Researcher: The target is a response regulator from Bradyrhizobium: MHLGHCQETSPGSTIVLVEDEDLLRELLEETLVEAGYGVLSTASGEEAAGLLNRGSVPRVLVTDVNLGRARMDGWEVARVARAIDPGCAILYVSGDSAHRWATEGVPQSVLLAKPFAPAQLVEAIWGLLTRSGSIPS

The starting antibody Fv, with heavy (HC) and light (LC) chains each numbered sequentially, is: VH: QVQLVQSGAEVKKPGASVKVSCKASGYTSGLPYSHWVRQAPGQGLEWMGRIGMNNGDTKYAPRLQDRVTMTRDTSTSTVYMELSSLRSEDTAVYYCARGGFLSPFAYWGQGTTVTVSS VL: DVVMTQSPLSLPVTLGQPASISCKSSQSLDEFYGVRLFHWFQQRPGQSPRRLIYKASNRGSGVPDRFSGSGSGTDFTLKISRVEAEDVGVYYCMQMRYYPNTFGQGTRLEIK

Modelled complex:
Amino acid sequence: MHLGHCQETSPGSTIVLVEDEDLLRELLEETLVEAGYGVLSTASGEEAAGLLNRGSVPRVLVTDVNLGRARMDGWEVARVARAIDPGCAILYVSGDSAHRWATEGVPQSVLLAKPFAPAQLVEAIWGLLTRSGSIPS
Amino acid sequence: QVQLVQSGAEVKKPGASVKVSCKASGYTSGLPYSHWVRQAPGQGLEWMGRIGMNNGDTKYAPRLQDRVTMTRDTSTSTVYMELSSLRSEDTAVYYCARGGFLSPFAYWGQGTTVTVSS
Amino acid sequence: DVVMTQSPLSLPVTLGQPASISCKSSQSLDEFYGVRLFHWFQQRPGQSPRRLIYKASNRGSGVPDRFSGSGSGTDFTLKISRVEAEDVGVYYCMQMRYYPNTFGQGTRLEIK
Repeated sequence: MHLGHCQETSPGSTIVLVEDEDLLRELLEETLVEAGYGVLSTASGEEAAGLLNRGSVPRVLVTDVNLGRARMDGWEVARVARAIDPGCAILYVSGDSAHRWATEGVPQSVLLAKPFAPAQLVEAIWGLLTRSGSIPS
Repeated sequence: QVQLVQSGAEVKKPGASVKVSCKASGYTSGLPYSHWVRQAPGQGLEWMGRIGMNNGDTKYAPRLQDRVTMTRDTSTSTVYMELSSLRSEDTAVYYCARGGFLSPFAYWGQGTTVTVSS
Repeated sequence: DVVMTQSPLSLPVTLGQPASISCKSSQSLDEFYGVRLFHWFQQRPGQSPRRLIYKASNRGSGVPDRFSGSGSGTDFTLKISRVEAEDVGVYYCMQMRYYPNTFGQGTRLEIK
């Protein structure tokens, strides 16, 4: 099909994915696309912030907290997204989880502990989109 | 029901380039990667690389990364693999395959024989 | 690169008897976010490879239930409960956990 207004142009269904590990980013992108979302994948916090600042603010930001050697981590990316659109739903994925989320996480965000199965990612996003975790503060 | 149809056999001289095409027909949802795998006469399978159909991102086998280029045309559901600076050891059947991490290598093309003349 | 080592490389089997092919990886292929990135392919004489078993134990579309896959970590096994004439060909294991993706060297199954 030729897509004039495909899912890539549907802001309510668009996810920005921030993950520096190639294999994980690829698996997560495939998972989200199969679930019906438009996905813009990025490999660093700086790349993600660039997209956000150019007006590509998604319905959901999915970001790994630890983005490797990049200066900007997932906490900072999420703050950039919320500064531009306070309604942007935020899902953090982290191997080092609850103790930093309480102080660093933006309000009404959700954290998914690594490792997780693909179904858990989809369920977490569905929870955010049904407003259980995405109600503006 | 996806069918992958590759371009026809090629005979090339050392130093030349070859560009092989692979066109998908049918519904390719859930199959975001096109891989290229080659098989020299009497040998096993060698993964050459893959290209993401959604974003064009590539990963190449390190042995080939200086000589291989993969591109795609999403409007025709076609991928291309170009191998430059051909050598006799590049004589092989070149296969495309389509899949993802959740449904890997689900469909294979018929293969394209590339012969680099000796 | 992750080396995938198949055993045996040549497997003559009597029709109707079971067959077993081993594949060992040089690095562990434990589940990656719930996905085991290890696969088996079958290549019949003169044909393209086809997916046989994916994600270690799932049969591909149209693959008879006499084929089964198992294993984890570094040790994987393909079993055929009853070899049929159509099973003649070369069987390859393959890993997708690491780049570059790599295949085993192949096991040639023949009817003796």

Modeller: None of these binders has been made or tested, so every structure and outcome is a prediction.

Researcher: What does LC L37I, in CDR-L1, do?

Modeller: It is predicted to weaken binding. Isoleucine rests against target L23, which leucine only grazes, but LC Y33 loses target K114 and LC V35 loses target L27. HC Y33 gains a hydrogen bond to target E29, and HC D57 a salt bridge to target R25, although that arginine also comes near the positive HC R50. The lost packing and possible repulsion may outweigh the gains. The starting design remains the parent.

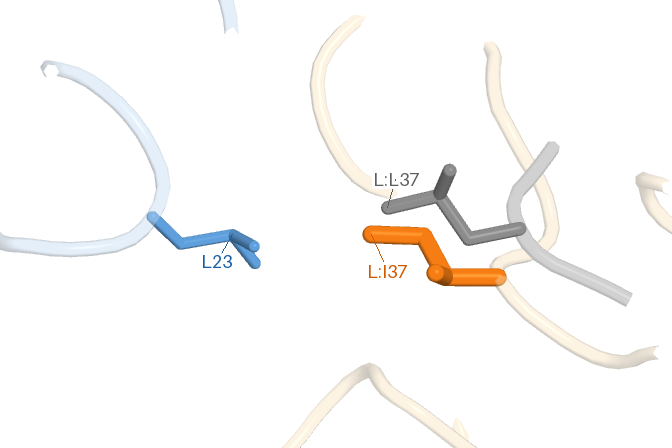
LC L37I beside target L23, with the old side chain gray, the new one orange and the target blue. These views use one predicted model apiece and draw its polar contacts as dashes; the description keeps to bonds found in a majority of the models.

Researcher: And HC Y33R, in CDR-H1?

Modeller: It ranks about level with the parent and is not kept. Arginine lies against target E26 as tyrosine does, and adds a salt bridge. HC R50 already pairs with that glutamate, so another positive partner may add little.

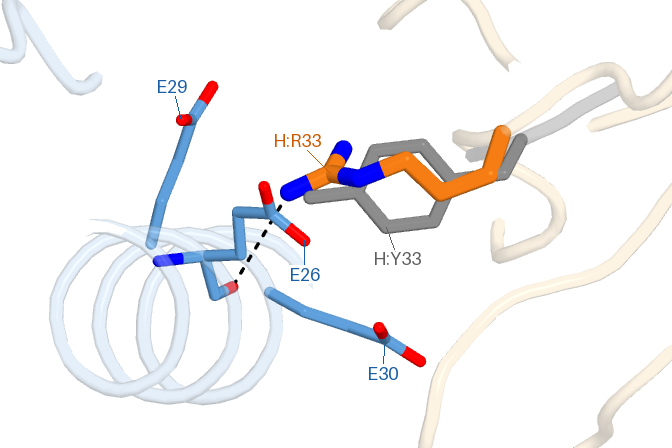
HC Y33R with target E26, E29 and E30.

Researcher: What about HC F101R in CDR-H3 together with LC Y33K in CDR-L1?

Modeller: Predicted affinity is far lower, and both are dropped. In the parent, HC F101 covers target L23, E26 and L27, while LC Y33 lies against target L24, K114, P115 and F116. The variant cannot be placed reliably, so its contacts are unknown. Putting charges against these largely nonpolar surfaces is plausibly costly, but neither substitution can be blamed alone.

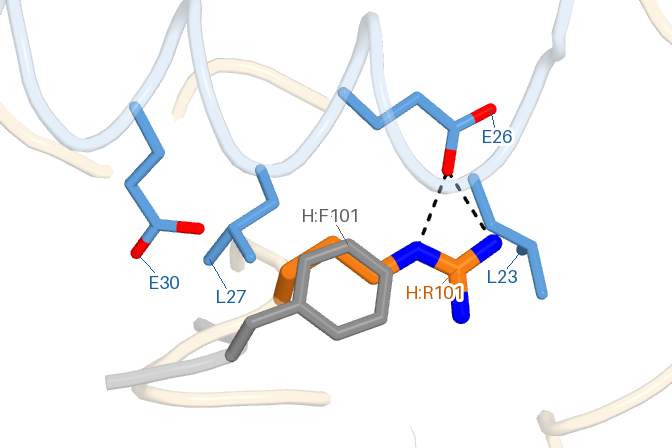
HC F101R with target L23, E26, L27 and E30.

Researcher: How do HC L31I in CDR-H1 and LC N101H in CDR-L3 fare together?

Modeller: They are predicted to strengthen binding, and this design becomes the parent. Neither position holds a steady contact with the target before or after, and LC V35 loses its packing against target L27. The contacts do not explain the gain or show which substitution matters.

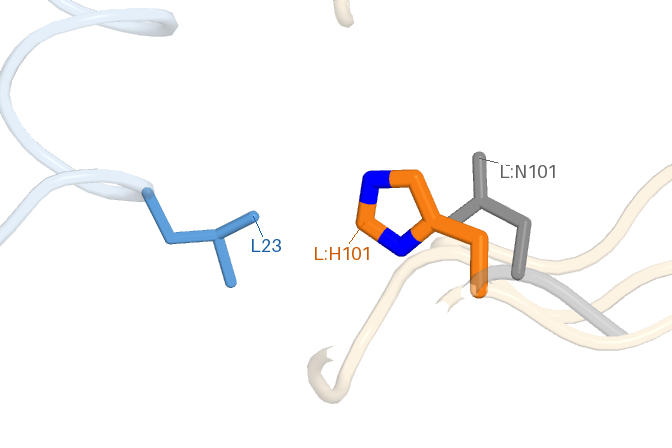
LC N101H with target L23.

Researcher: What happens with HC Y33N?

Modeller: Predicted affinity is essentially unchanged, so tyrosine stays. Asparagine gives up the ring's contact with target E26 and makes no lasting replacement, which suggests that this packing contributes little in the current parent.

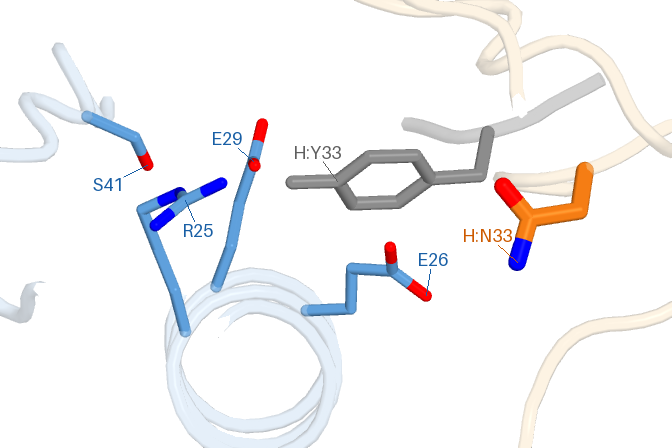
HC Y33N with target R25, E26, E29 and S41.

Researcher: The next step pairs HC K59N in CDR-H2 with LC F32I in CDR-L1.

Modeller: That is a poorer predicted binder, and the parent stands. HC asparagine loses the lysine's salt bridge to target D22. LC isoleucine still meets target L24 and L27, but misses L23, which the larger ring reaches. LC Y33 also trades target P115 for L28. The lost charge pair, the reduced leucine coverage or both could be responsible.

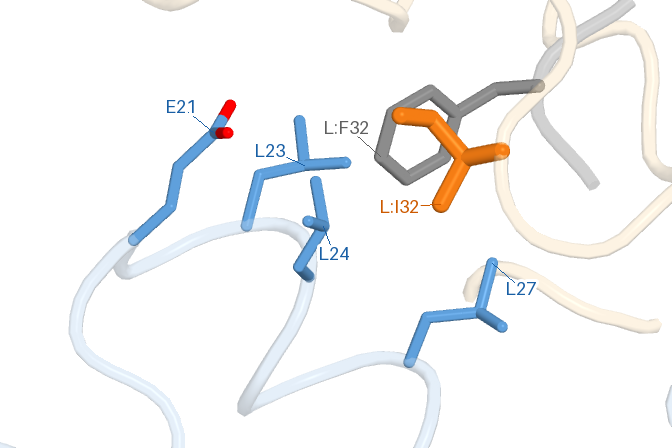
LC F32I with target E21, L23, L24 and L27.

Researcher: And HC N54S, in CDR-H2?

Modeller: It scores alongside the parent and is not carried forward. Serine hydrogen-bonds to target E29, which asparagine only brushes. Such a bond competes with water, which may be why it brings no clear benefit.

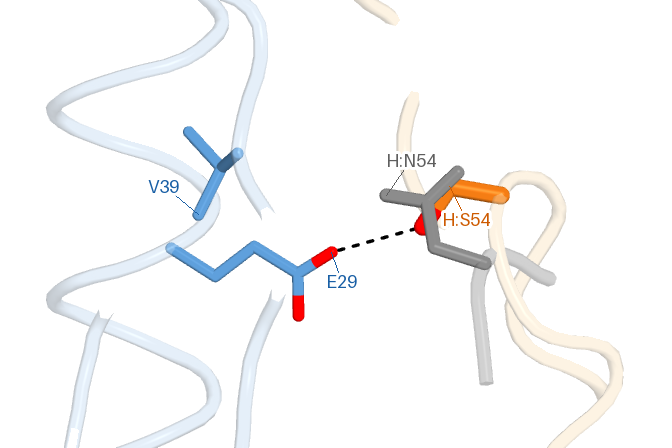
HC N54S with target E29 and V39.

Researcher: What does HC G30T do in CDR-H1?

Modeller: It ranks higher and joins the parent. Glycine has no steady target contact, whereas threonine lightly touches target V33, and nearby HC Y33 gains packing against target E29. Threonine restricts the backbone more than glycine, so it may help by settling the loop against the helix.

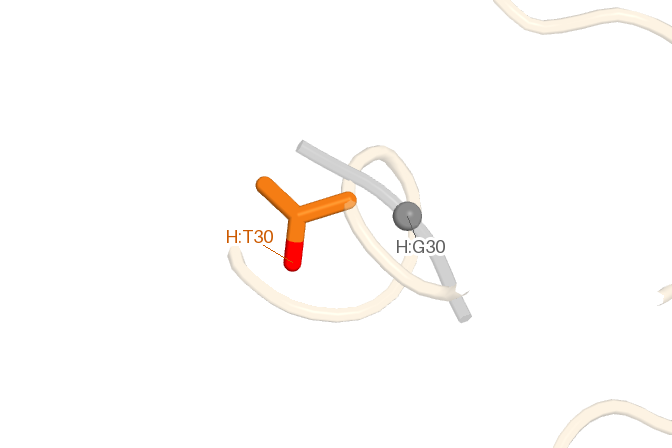
HC G30T, with no target residue near enough to be drawn.

Researcher: How does HC F101E compare?

Modeller: Predicted binding is about the same, and phenylalanine stays. Glutamate keeps the packing against target L23 and L27 and the backbone hydrogen bond to E30. It also meets target E26, but puts negative charge near both E26 and E30. Neighbouring gains may offset that: HC L102 settles against target L27, and HC S103 adds a backbone hydrogen bond to target E30.

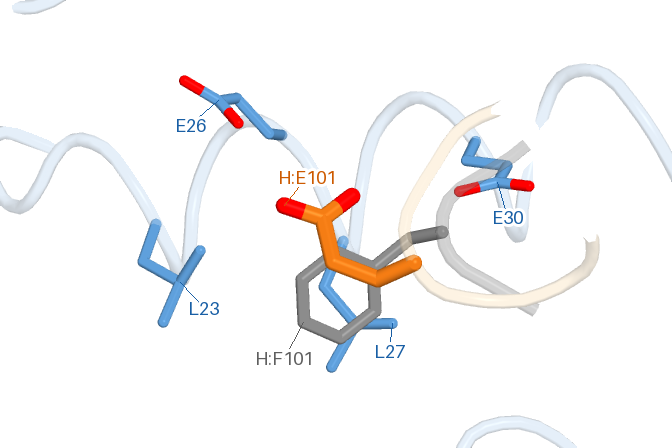
HC F101E with target L23, E26, L27 and E30.

Researcher: What if HC Y33N is combined with HC N54A?

Modeller: The pair scores below the parent and is discarded. In this parent, HC Y33 and HC N54 both hydrogen-bond to target E29, and the tyrosine also lies against target E26 and E29. The replacements make only glancing contacts, and HC N55 loses its hydrogen bonding to target S41. Disrupting this polar network probably explains the drop. HC Y33N alone is neutral in an earlier parent, but the tyrosine lacks its E29 contacts there, so HC N54A cannot be singled out.

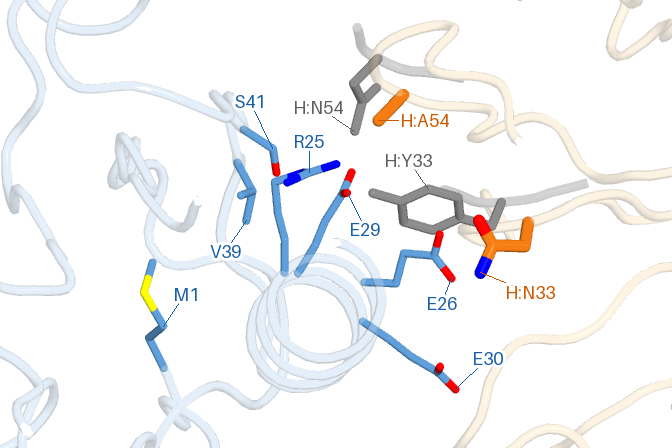
HC Y33N and HC N54A with target residues including E26, E29 and S41.

Researcher: And LC R97I with LC Y99W, both in CDR-L3?

Modeller: They are predicted to weaken binding greatly, and neither is kept. LC position 97 only skims target L23 with either side chain. LC Y99 sits against target D22 and L23 and hydrogen-bonds to E26, and tryptophan, bulkier and lacking the hydroxyl, loses all of this. HC P32 and HC Y33 also lose contact with target E29. Losing the tyrosine is the likelier cause, though this step does not isolate it.

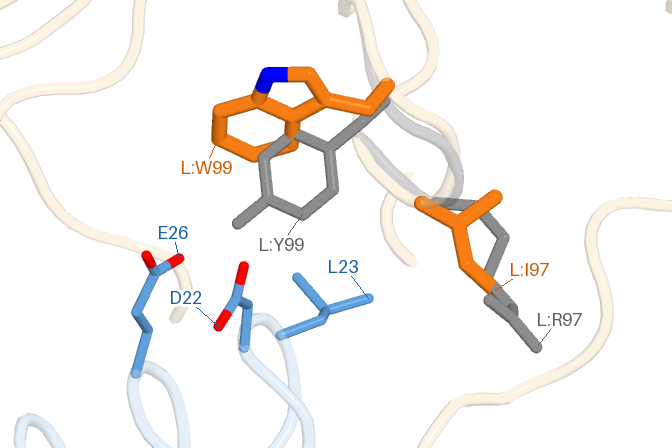
LC R97I and LC Y99W with target D22, L23 and E26.

Researcher: What about HC F105R, in CDR-H3?

Modeller: Predicted affinity is higher, making this the new parent. Phenylalanine has no steady contact, while the long, positive arginine forms a salt bridge with target E34. Packing also appears between HC L102 and target L27, LC V35 and target P118, and LC L37 and target L23. The new charge pair probably helps, perhaps together with that closer fit.

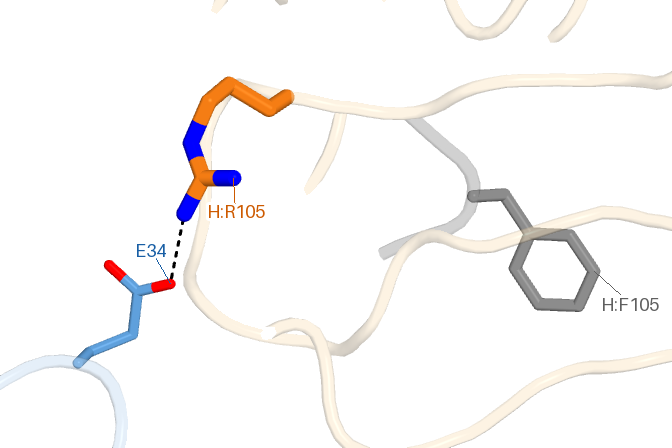
HC F105R with target E34, the old binder laid onto the new pose.

Researcher: How does HC F101L fare?

Modeller: It ranks about even, so the parent is unchanged. Leucine gives up packing against target L23 and E30, but keeps E26, L27 and the backbone hydrogen bond to E30. As with glutamate, the result suggests that an aromatic ring is dispensable here.

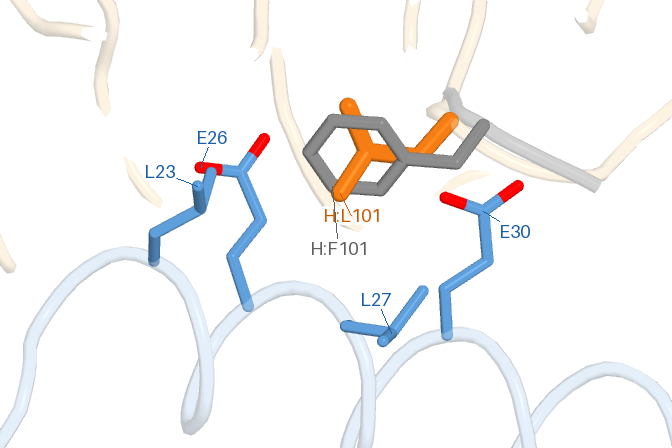
HC F101L with target L23, E26, L27 and E30.

Researcher: And HC P32N, in CDR-H1?

Modeller: Predicted affinity hardly moves, and proline stays. Proline rests on target E29, E30 and V33, whereas asparagine just grazes V33, and LC Y33 loses target L27. The contacts do not explain why these losses are tolerated.

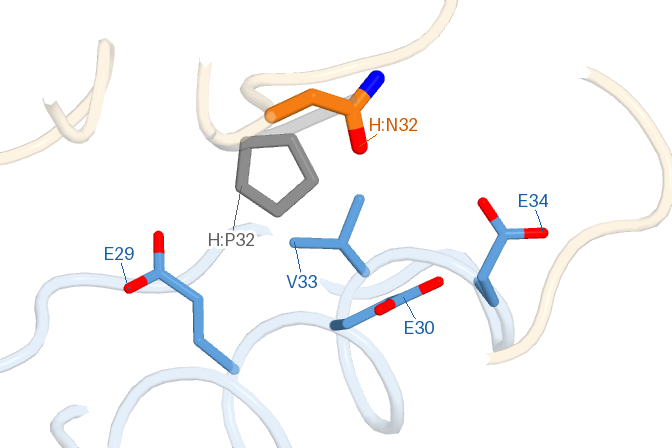
HC P32N with target E29, E30, V33 and E34.

Researcher: Which design is best overall?

Modeller: The one carrying HC G30T, HC L31I, HC F105R and LC N101H. It ranks far above the start, and its interface is modelled with confidence: VH: QVQLVQSGAEVKKPGASVKVSCKASGYTSTIPYSHWVRQAPGQGLEWMGRIGMNNGDTKYAPRLQDRVTMTRDTSTSTVYMELSSLRSEDTAVYYCARGGFLSPRAYWGQGTTVTVSS VL: DVVMTQSPLSLPVTLGQPASISCKSSQSLDEFYGVRLFHWFQQRPGQSPRRLIYKASNRGSGVPDRFSGSGSGTDFTLKISRVEAEDVGVYYCMQMRYYPHTFGQGTRLEIK

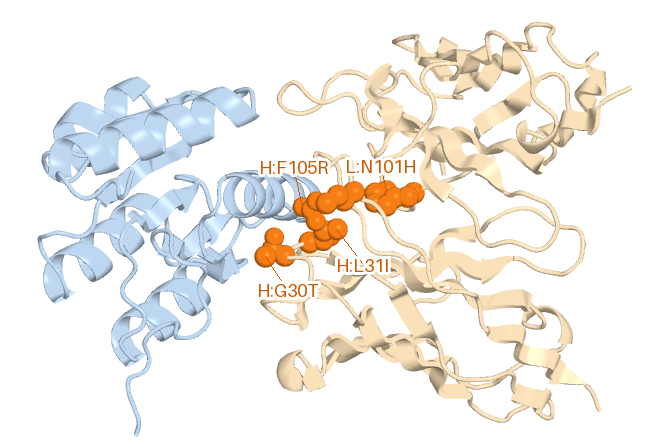
The final complex, with the target pale blue, the binder pale orange and side chains that differ from the start as orange spheres.

Researcher: What does this target want from a binder?

Modeller: The predictions favor nonpolar cover for target L23, L24, L27 and the stretch from K114 to P118. Aromatic LC F32 and LC Y33 supply it, with aliphatic LC V35, LC L37 and HC L102.

Around that patch, they favor positive partners spread along the acidic helix: HC K59 for target D22, HC R50 for target E26 and HC R105 for target E34, while negative HC D57 pairs with target R25. Hydrogen-bonding side chains complete the rim, with LC Y99 at target E26, HC Y33 and HC N54 at target E29, and HC N55 at target S41. The CDR-H3 backbone holds target E30, and threonine is preferred to glycine at HC position 30.

There is latitude at HC position 101, which accepts leucine or glutamate, and for the single substitutions tried at HC positions 32, 33 and 54. The predictions disfavor isoleucine at LC position 37, and paired substitutions that put positive charges in place of HC F101 and LC Y33, shorten HC K59 and LC F32, strip target E29 of its hydrogen bonds, or replace LC R97 and LC Y99 with isoleucine and tryptophan.